Researcher: The target is a bacterial DUF302 domain-containing protein. Its site combines a largely hydrophobic stretch of strands with flanking helices and several lysines, and the binder is a helical minibinder of 63 residues.

Target sequence: MFHYTIETDKSVVDAINLLQEELTSEGFGILWEFDIQDKLQEKGLAFEQEYYILEVCNPQEAQKVLEHNQLTGYFLPCKIAVYSDKDSRLTKIGLPKPTSLIDLAADEKLTEIAEDIEKRLINCIDNIK

Starting binder: SNKSFKELLEELREKVKEAKSMEEFEDAFVEFLLENLDQPIEVVGVMQLVQPEFMERLKRENS

The predicted pose of the binder on its target:
């Protein structure tokens, strides 16, 4: 499966706050938040869903990737979607899996690093349930 | 039915090919997201791959 996704009855904001705590415990920081609803309101468009894209990075894992292949450094800031599902109205947290994205590099060492990042991120996400 | 990941990649690449700033990239991305709300995590994965390509292009064009 391309991604890992869970549902929670926590609000989008509460889920993000808890996820930040879990990410910090694993050495990840949130580098950037993209508030899709806010962006669309700036353009004069109504959008009913709360929808955030978070960019997360573990500096130690980023260093390992760059030491192996500088061209793949662009894959390291992983993105996580946290949004209110239109149908269920529950909060969803979705991760495009690093292992699915790294196939473009075709590098055995990068596969190991992607597996570790993915396992740690999935653990953080699972703790929000 | 759902688009393949490759189809989504090409769609976003096309939408951002004339973008000249991160703001224009974000504008194109939210349009792309709205057109593909049935595949919400795939579109985020596509952004993760396309954004660095865009930033590298922007750096070359602005140098």
């Amino acid at each position: 499966m391309f991604h890992y996704t869970i549902e929670t009855d926590k609000s989008v904001v509460d889920a993000i706050n808890l996820l930040q705590e879990e990410l910090t415990s694993e050495g990840f920081g949130i580098l950037w938040e993209f508030d899709i609803q806010d962006k669309l309101q700036e353009k004069g468009l109504a959008f009913e869903q709360e929808y955030y894209i978070l960019e997360v990075c573990n500096p130690q894992e980023a260093q390992k990737v760059l030491e192996h292949n500088q061209l793949t450094g662009y894959f390291l800031p992983c993105k996580i979607a946290v949004y209110s599902d239109k149908d269920s109205r529950l909060t969803k947290i979705g991760l495009p899996k690093p292992t699915s994205l790294i196939d473009l590099a075709a590098d055995e060492k990068l596969t190991e690093i992607a597996e570790d990042i993915e396992k740690r991120l999935i653990n953080c996400i699972d703790n929000i349930k | 039915s759902n688009k393949s990941f490759k189809e989504l990649l090409e769609e976003l690449r096309e939408k951002v090919k004339e973008a000249k700033s991160m703001e224009e990239f974000e504008d194109a991305f939210v349009e792309f997201l709205l057109e593909n709300l049935d595949q919400p995590i795939e579109v985020v994965g596509v952004m993760q791959l396309v954004q660095p390509e865009f930033m590298e292009r922007l750096k070359r064009e602005n140098s």

How do they fit together?

Modeller: Every structure and outcome here is computed, and none is measured in an experiment. Binder helix 2 lies against target F34, I36 and L40, forming salt bridges with target K39 and K43. Binder helix 3 crosses the strands, running from target H3 and Y83 past K79 to Y74. This is our initial working design.

Researcher: What does L37K/I41E do?

Modeller: Predicted binding is about the same, so the working design stays. Binder loop residue 37 loses its contact with target F47. In helix 3, E41 gives up packing against target G94, L95 and P96 but forms a hydrogen bond to Y83 and a salt bridge to K92. The polar gains may offset the lost packing.

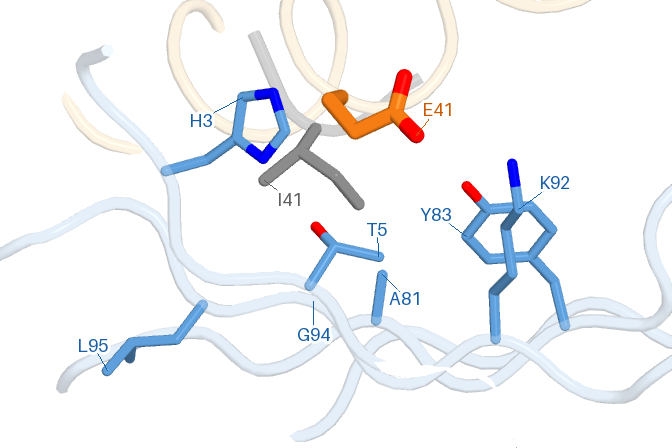
I41E, with the old side chain gray, the new one orange, and target residues including H3, Y83 and K92 blue. These views use one predicted model apiece and draw its polar contacts as dashes; the discussion ignores those that don't recur across predictions.

Researcher: And P52E, farther along helix 3?

Modeller: It is a poorer predicted binder. Proline rests against target Y74, whereas glutamate touches G73 instead, and binder Q48 loses target C78. The compact proline ring probably suits that aromatic surface better.

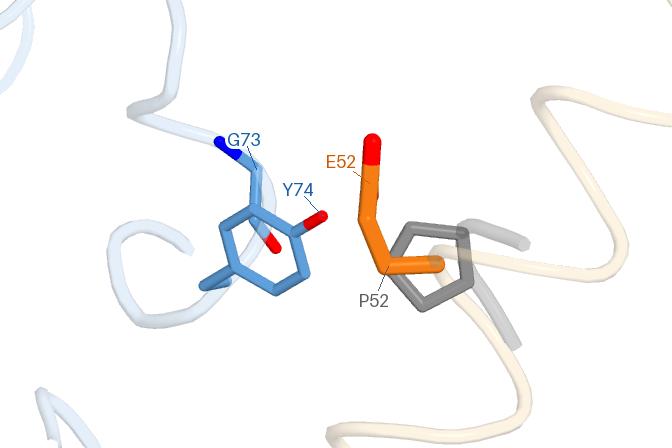
P52E beside target G73 and Y74.

Researcher: How does V30E/I41F fare?

Modeller: This design is a far poorer predicted binder, with no reliable placement on the target. Binder V30 normally nestles among target F34, I36, K39 and L40. Burying a charge there could be costly, as could extra bulk at binder position 41, but the effects cannot be separated.

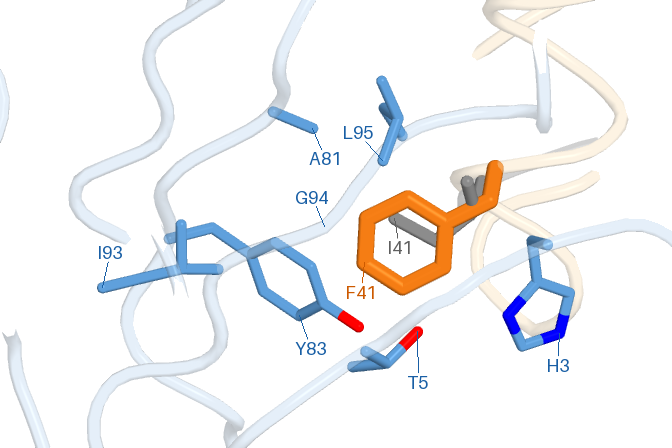
I41F near target H3, A81, Y83 and L95.

Researcher: What about E42F/M47E?

Modeller: The pair makes a much poorer predicted binder, and its position is uncertain. In the working design, E42 touches target F2, while M47 lies against target W32, F34 and K79. A carboxylate may suit that aromatic patch badly, though either substitution could be responsible.

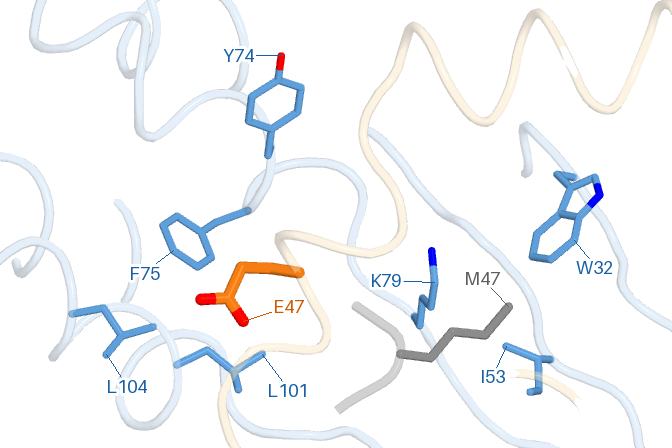
M47E laid onto the earlier design's pose, near target W32, I53 and K79.

Researcher: What happens with D27E/V30F in helix 2?

Modeller: The result is a poorer predicted binder. Binder E27 keeps the salt bridge to target K43 but loses K39, and binder F30 reaches K43 at the expense of target F34 and I36. Binder E26 and F29 also lose F34, suggesting that the helix sits less snugly.

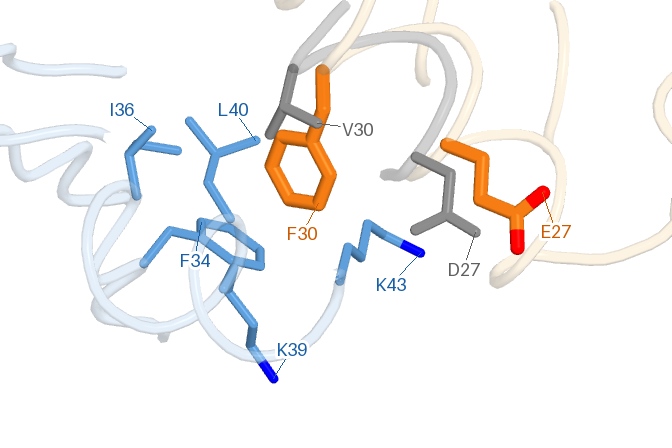
D27E/V30F among target F34, I36, K39, L40 and K43.

Researcher: And E26V/E56Y?

Modeller: That is a far poorer predicted binder, without a dependable bound structure. Binder E26 ordinarily touches target F34 and pairs with K39, a salt bridge valine cannot make. Binder position 56 has no consistent target contact beforehand, which points toward position 26 without proving it.

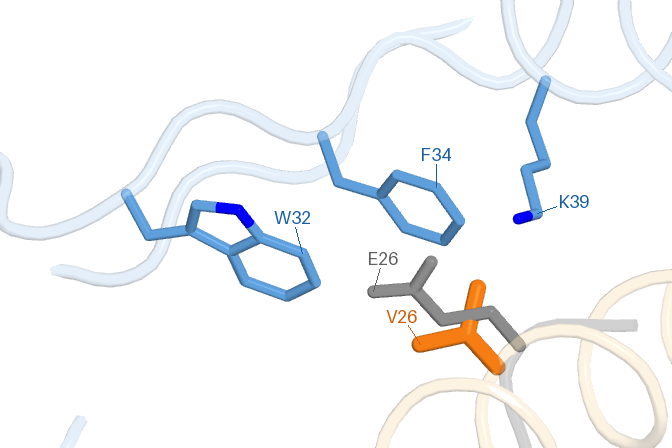
E26V near target W32, F34 and K39.

Researcher: How does P52N compare?

Modeller: Asparagine gives a much poorer predicted binder. Yet it keeps the contact with target Y74 and adds a hydrogen bond to the G73 backbone, so the contacts do not explain the drop. Proline's constraint on the binder backbone may matter, which would also fit P52E.

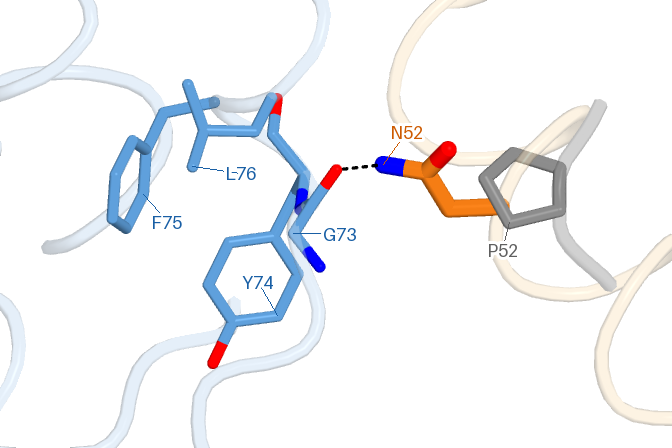
P52N beside target G73, Y74 and F75.

Researcher: What does M47L do?

Modeller: It yields a poorer predicted binder. Leucine keeps target K79 and gains I53 but no longer reaches W32 or F34, while binder F29 and V30 lose target I36. Hydrophobicity alone seems insufficient here, and reach or shape probably counts.

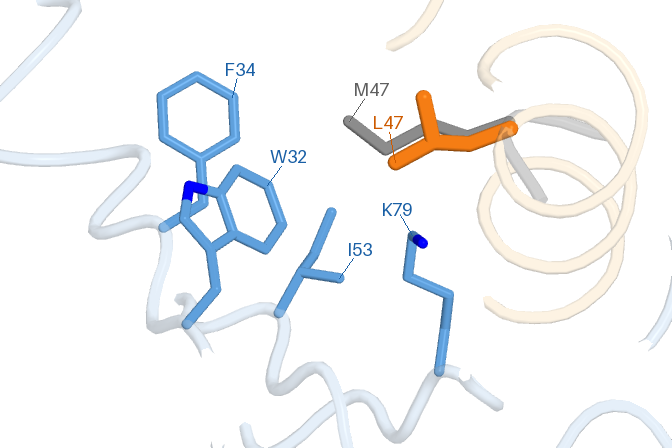
M47L among target W32, F34, I53 and K79.

Researcher: And E42D/Q48M?

Modeller: This is a far poorer predicted binder, and no trustworthy pose emerges. Binder Q48 normally hydrogen-bonds to the target backbone at F75 and K79, which methionine's side chain cannot reproduce. That is a plausible cause, although shortening binder E42 beside target F2 may contribute.

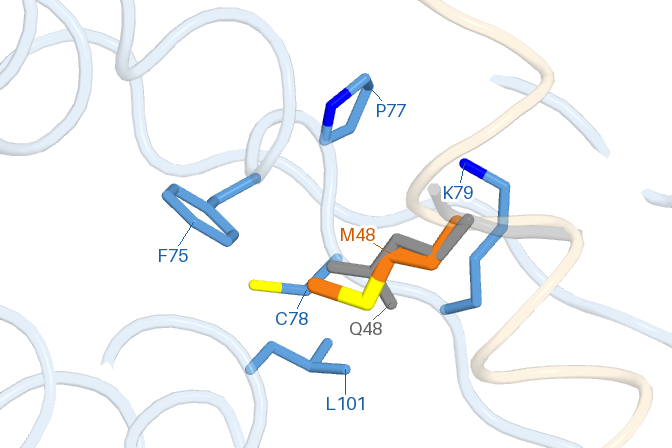
Q48M near target F75, C78, K79 and L101.

Researcher: What comes of I41M/M55K?

Modeller: It is a better predicted binder and becomes the working design. Binder M41 retains target H3, G94 and P96 but drops Y83 and L95, while binder position 55 has no regular target contact before or after. The salt bridge to target K43 passes from binder D27 to E31. These contacts offer no clear explanation, and neither substitution can take sole credit.

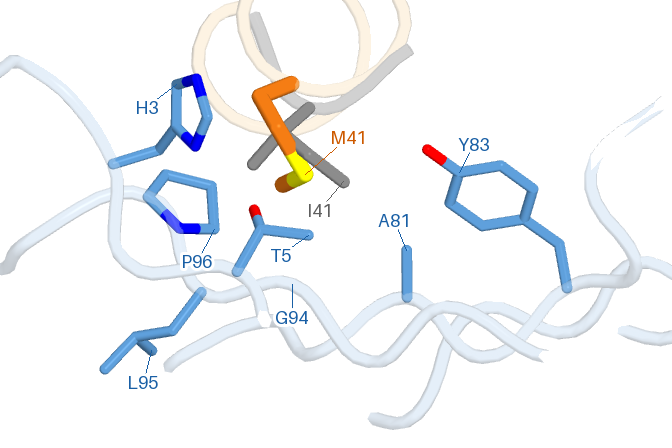
I41M among target H3, Y83, G94 and P96.

Researcher: From there, what about M41E/L49I?

Modeller: Together they make a much poorer predicted binder. Binder E41 hydrogen-bonds to target T5 and Y83 but leaves G94 and P96. Binder I49 keeps target L101 and loses Y74. Helix 3 thus sheds packing in two places, apparently more than the hydrogen bonds repay.

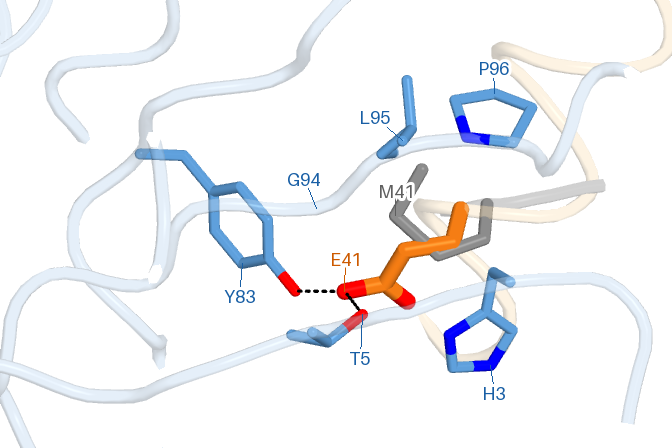
M41E near target H3, T5, Y83 and P96.

Researcher: And L33W/M41Q?

Modeller: That design is a poorer predicted binder. Tryptophan in helix 2 adds target F47 to the existing I36 and Y51 contacts, but binder F29 loses I36. Glutamine trades target G94 and P96 for a hydrogen bond to Y83. Either crowding or the lost nonpolar packing could be at fault.

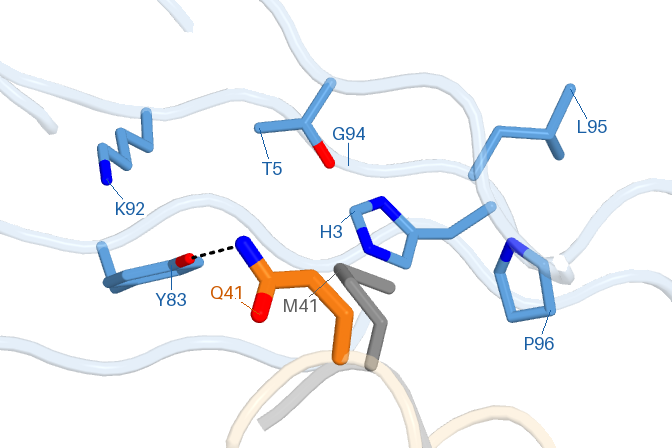
M41Q near target H3, Y83, G94 and P96.

Researcher: How does M47F fare?

Modeller: Phenylalanine makes a better predicted binder, and it is carried forward. The ring keeps methionine's contacts with target W32, F34 and I53 and adds K79, while binder Q51 gains a hydrogen bond to target E55. A broad aromatic side chain probably fills this patch more fully than methionine or the shorter leucine.

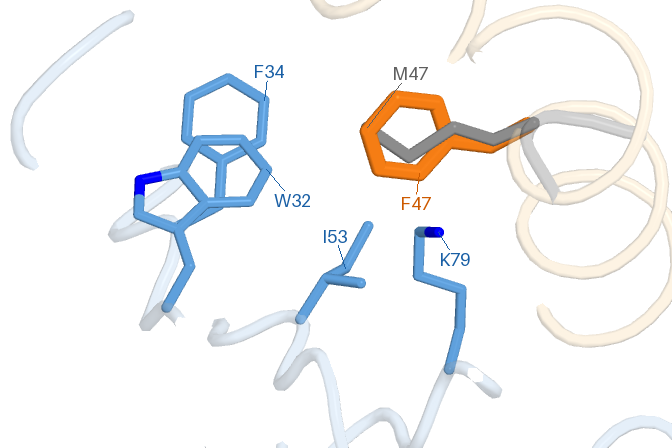
M47F among target W32, F34, I53 and K79.

Researcher: What does M41E do on its own?

Modeller: It leaves us with a poorer predicted binder. Glutamate keeps target H3 and hydrogen-bonds to Y83 but loses G94, while binder V44 shifts from target I53 to A81. Methionine's nonpolar packing seems preferable. The earlier tie involving glutamate is against isoleucine, and includes a salt bridge to target K92 that is absent here.

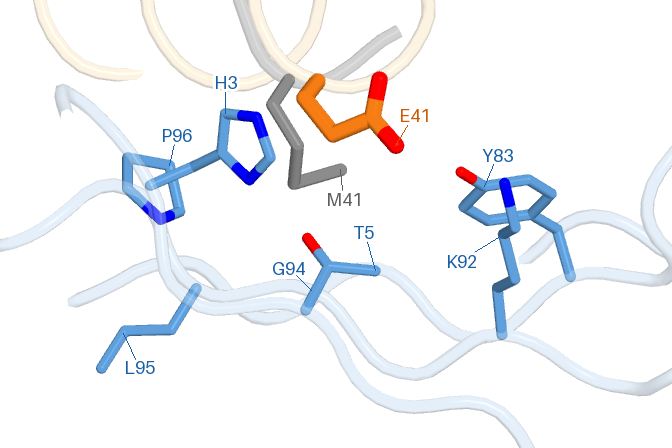
M41E near target H3, Y83, K92 and G94.

Researcher: What about E31K/L34E?

Modeller: The pair is a poorer predicted binder. Binder K31 cannot keep the salt bridge to target K43, although binder D27 takes it over. Binder L34 rests against target L40 and F47, whereas glutamate only grazes target L40 and L45. Both charge reversal and lost hydrophobic contact may count against helix 2.

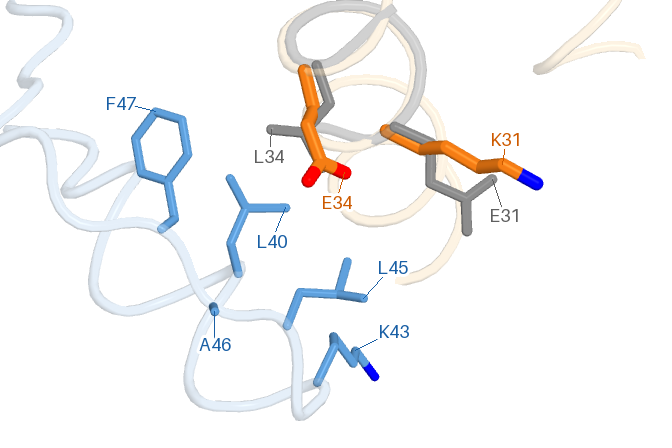
E31K/L34E beside target L40, K43, L45 and F47.

Researcher: And F5N/E26Y?

Modeller: This gives a better predicted binder, so both substitutions enter the working design. In helix 1, N5 keeps target F2 and adds L104, which binder L9 now touches too. Binder Y26 meets target W32 and F34, as glutamate does just before the change, but its ring may cover them better. Meanwhile, binder F47 loses W32.

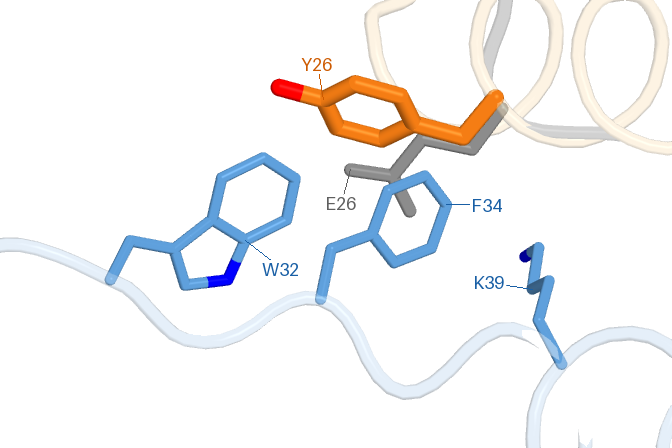
E26Y beside target W32, F34 and K39.

Researcher: What happens with the reversal N5F?

Modeller: It is neither a better nor a poorer predicted binder, so N5 stays. Phenylalanine touches target F2 and L101 in place of F2 and L104. Since the advantage survives this reversal, E26Y probably accounts for the preceding gain.

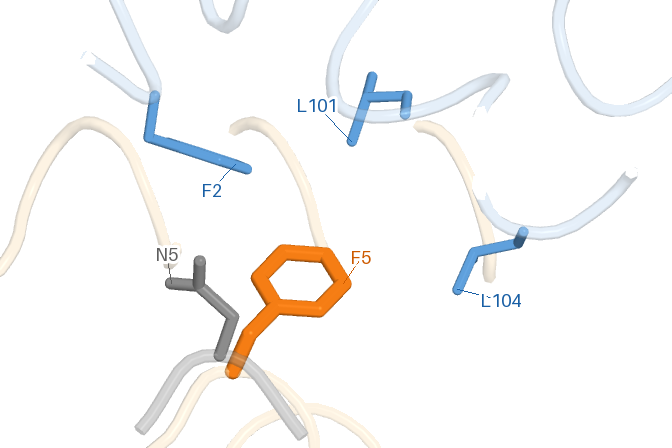
N5F near target F2, L101 and L104.

Researcher: How about Y26L/D27Y?

Modeller: A far poorer predicted binder results, with no convincing placement. The substitutions remove both the ring against target W32 and F34 and the charge that pairs with target K39. Either loss might matter.

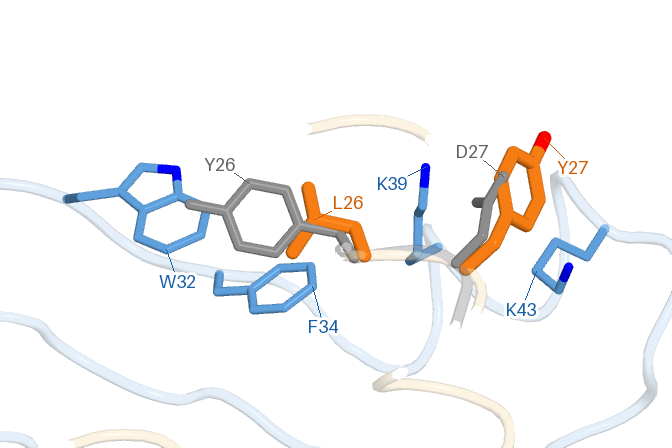
Y26L/D27Y laid onto the earlier design's pose, near target W32, F34, K39 and K43.

Researcher: And Y26I alone?

Modeller: It too is a much poorer predicted binder, and its pose is unreliable. Isoleucine offers neither tyrosine's flat ring for target W32 and F34 nor glutamate's charge for nearby K39. That may also explain the designs with valine or leucine here.

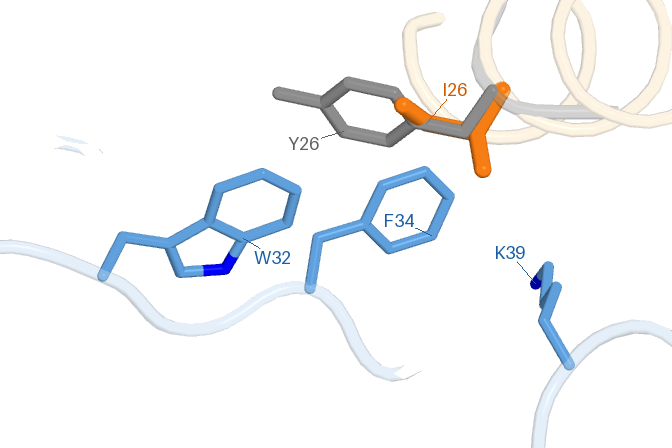
Y26I near target W32, F34 and K39.

Researcher: Which design comes out best overall?

Modeller: The one carrying F5N/E26Y/I41M/M47F/M55K. It is a far better predicted binder than the start, and its interface is modelled with confidence.

Final binder: SNKSNKELLEELREKVKEAKSMEEFYDAFVEFLLENLDQPMEVVGVFQLVQPEFKERLKRENS

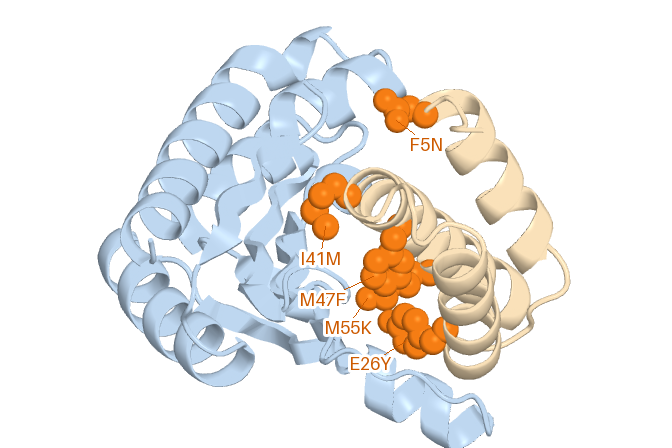
The final complex, with the target pale blue, the binder pale orange, and side chains that differ from the start as orange spheres.

Researcher: What does this target want from a binder?

Modeller: The predictions favor aromatic side chains around target F34: tyrosine at binder position 26, which also meets target W32, and phenylalanine at 47, which also meets target I53 and K79. They favor methionine over glutamate at binder position 41, facing target H3 and G94, and proline at 52, beside target Y74.

On less direct evidence from paired substitutions, they favor keeping the binder's compact V30, its nonpolar L33, L34 and L49, its Q48 for hydrogen bonds to the target backbone, and its acidic D27 and E31 opposite target K39 and K43. Binder position 5 accepts asparagine or phenylalanine.

They disfavor branched aliphatic side chains at binder position 26, leucine at 47, and glutamate or asparagine at 52. Placing a charge at the binder's hydrophobic positions 30, 34 or 47 is probably best avoided too.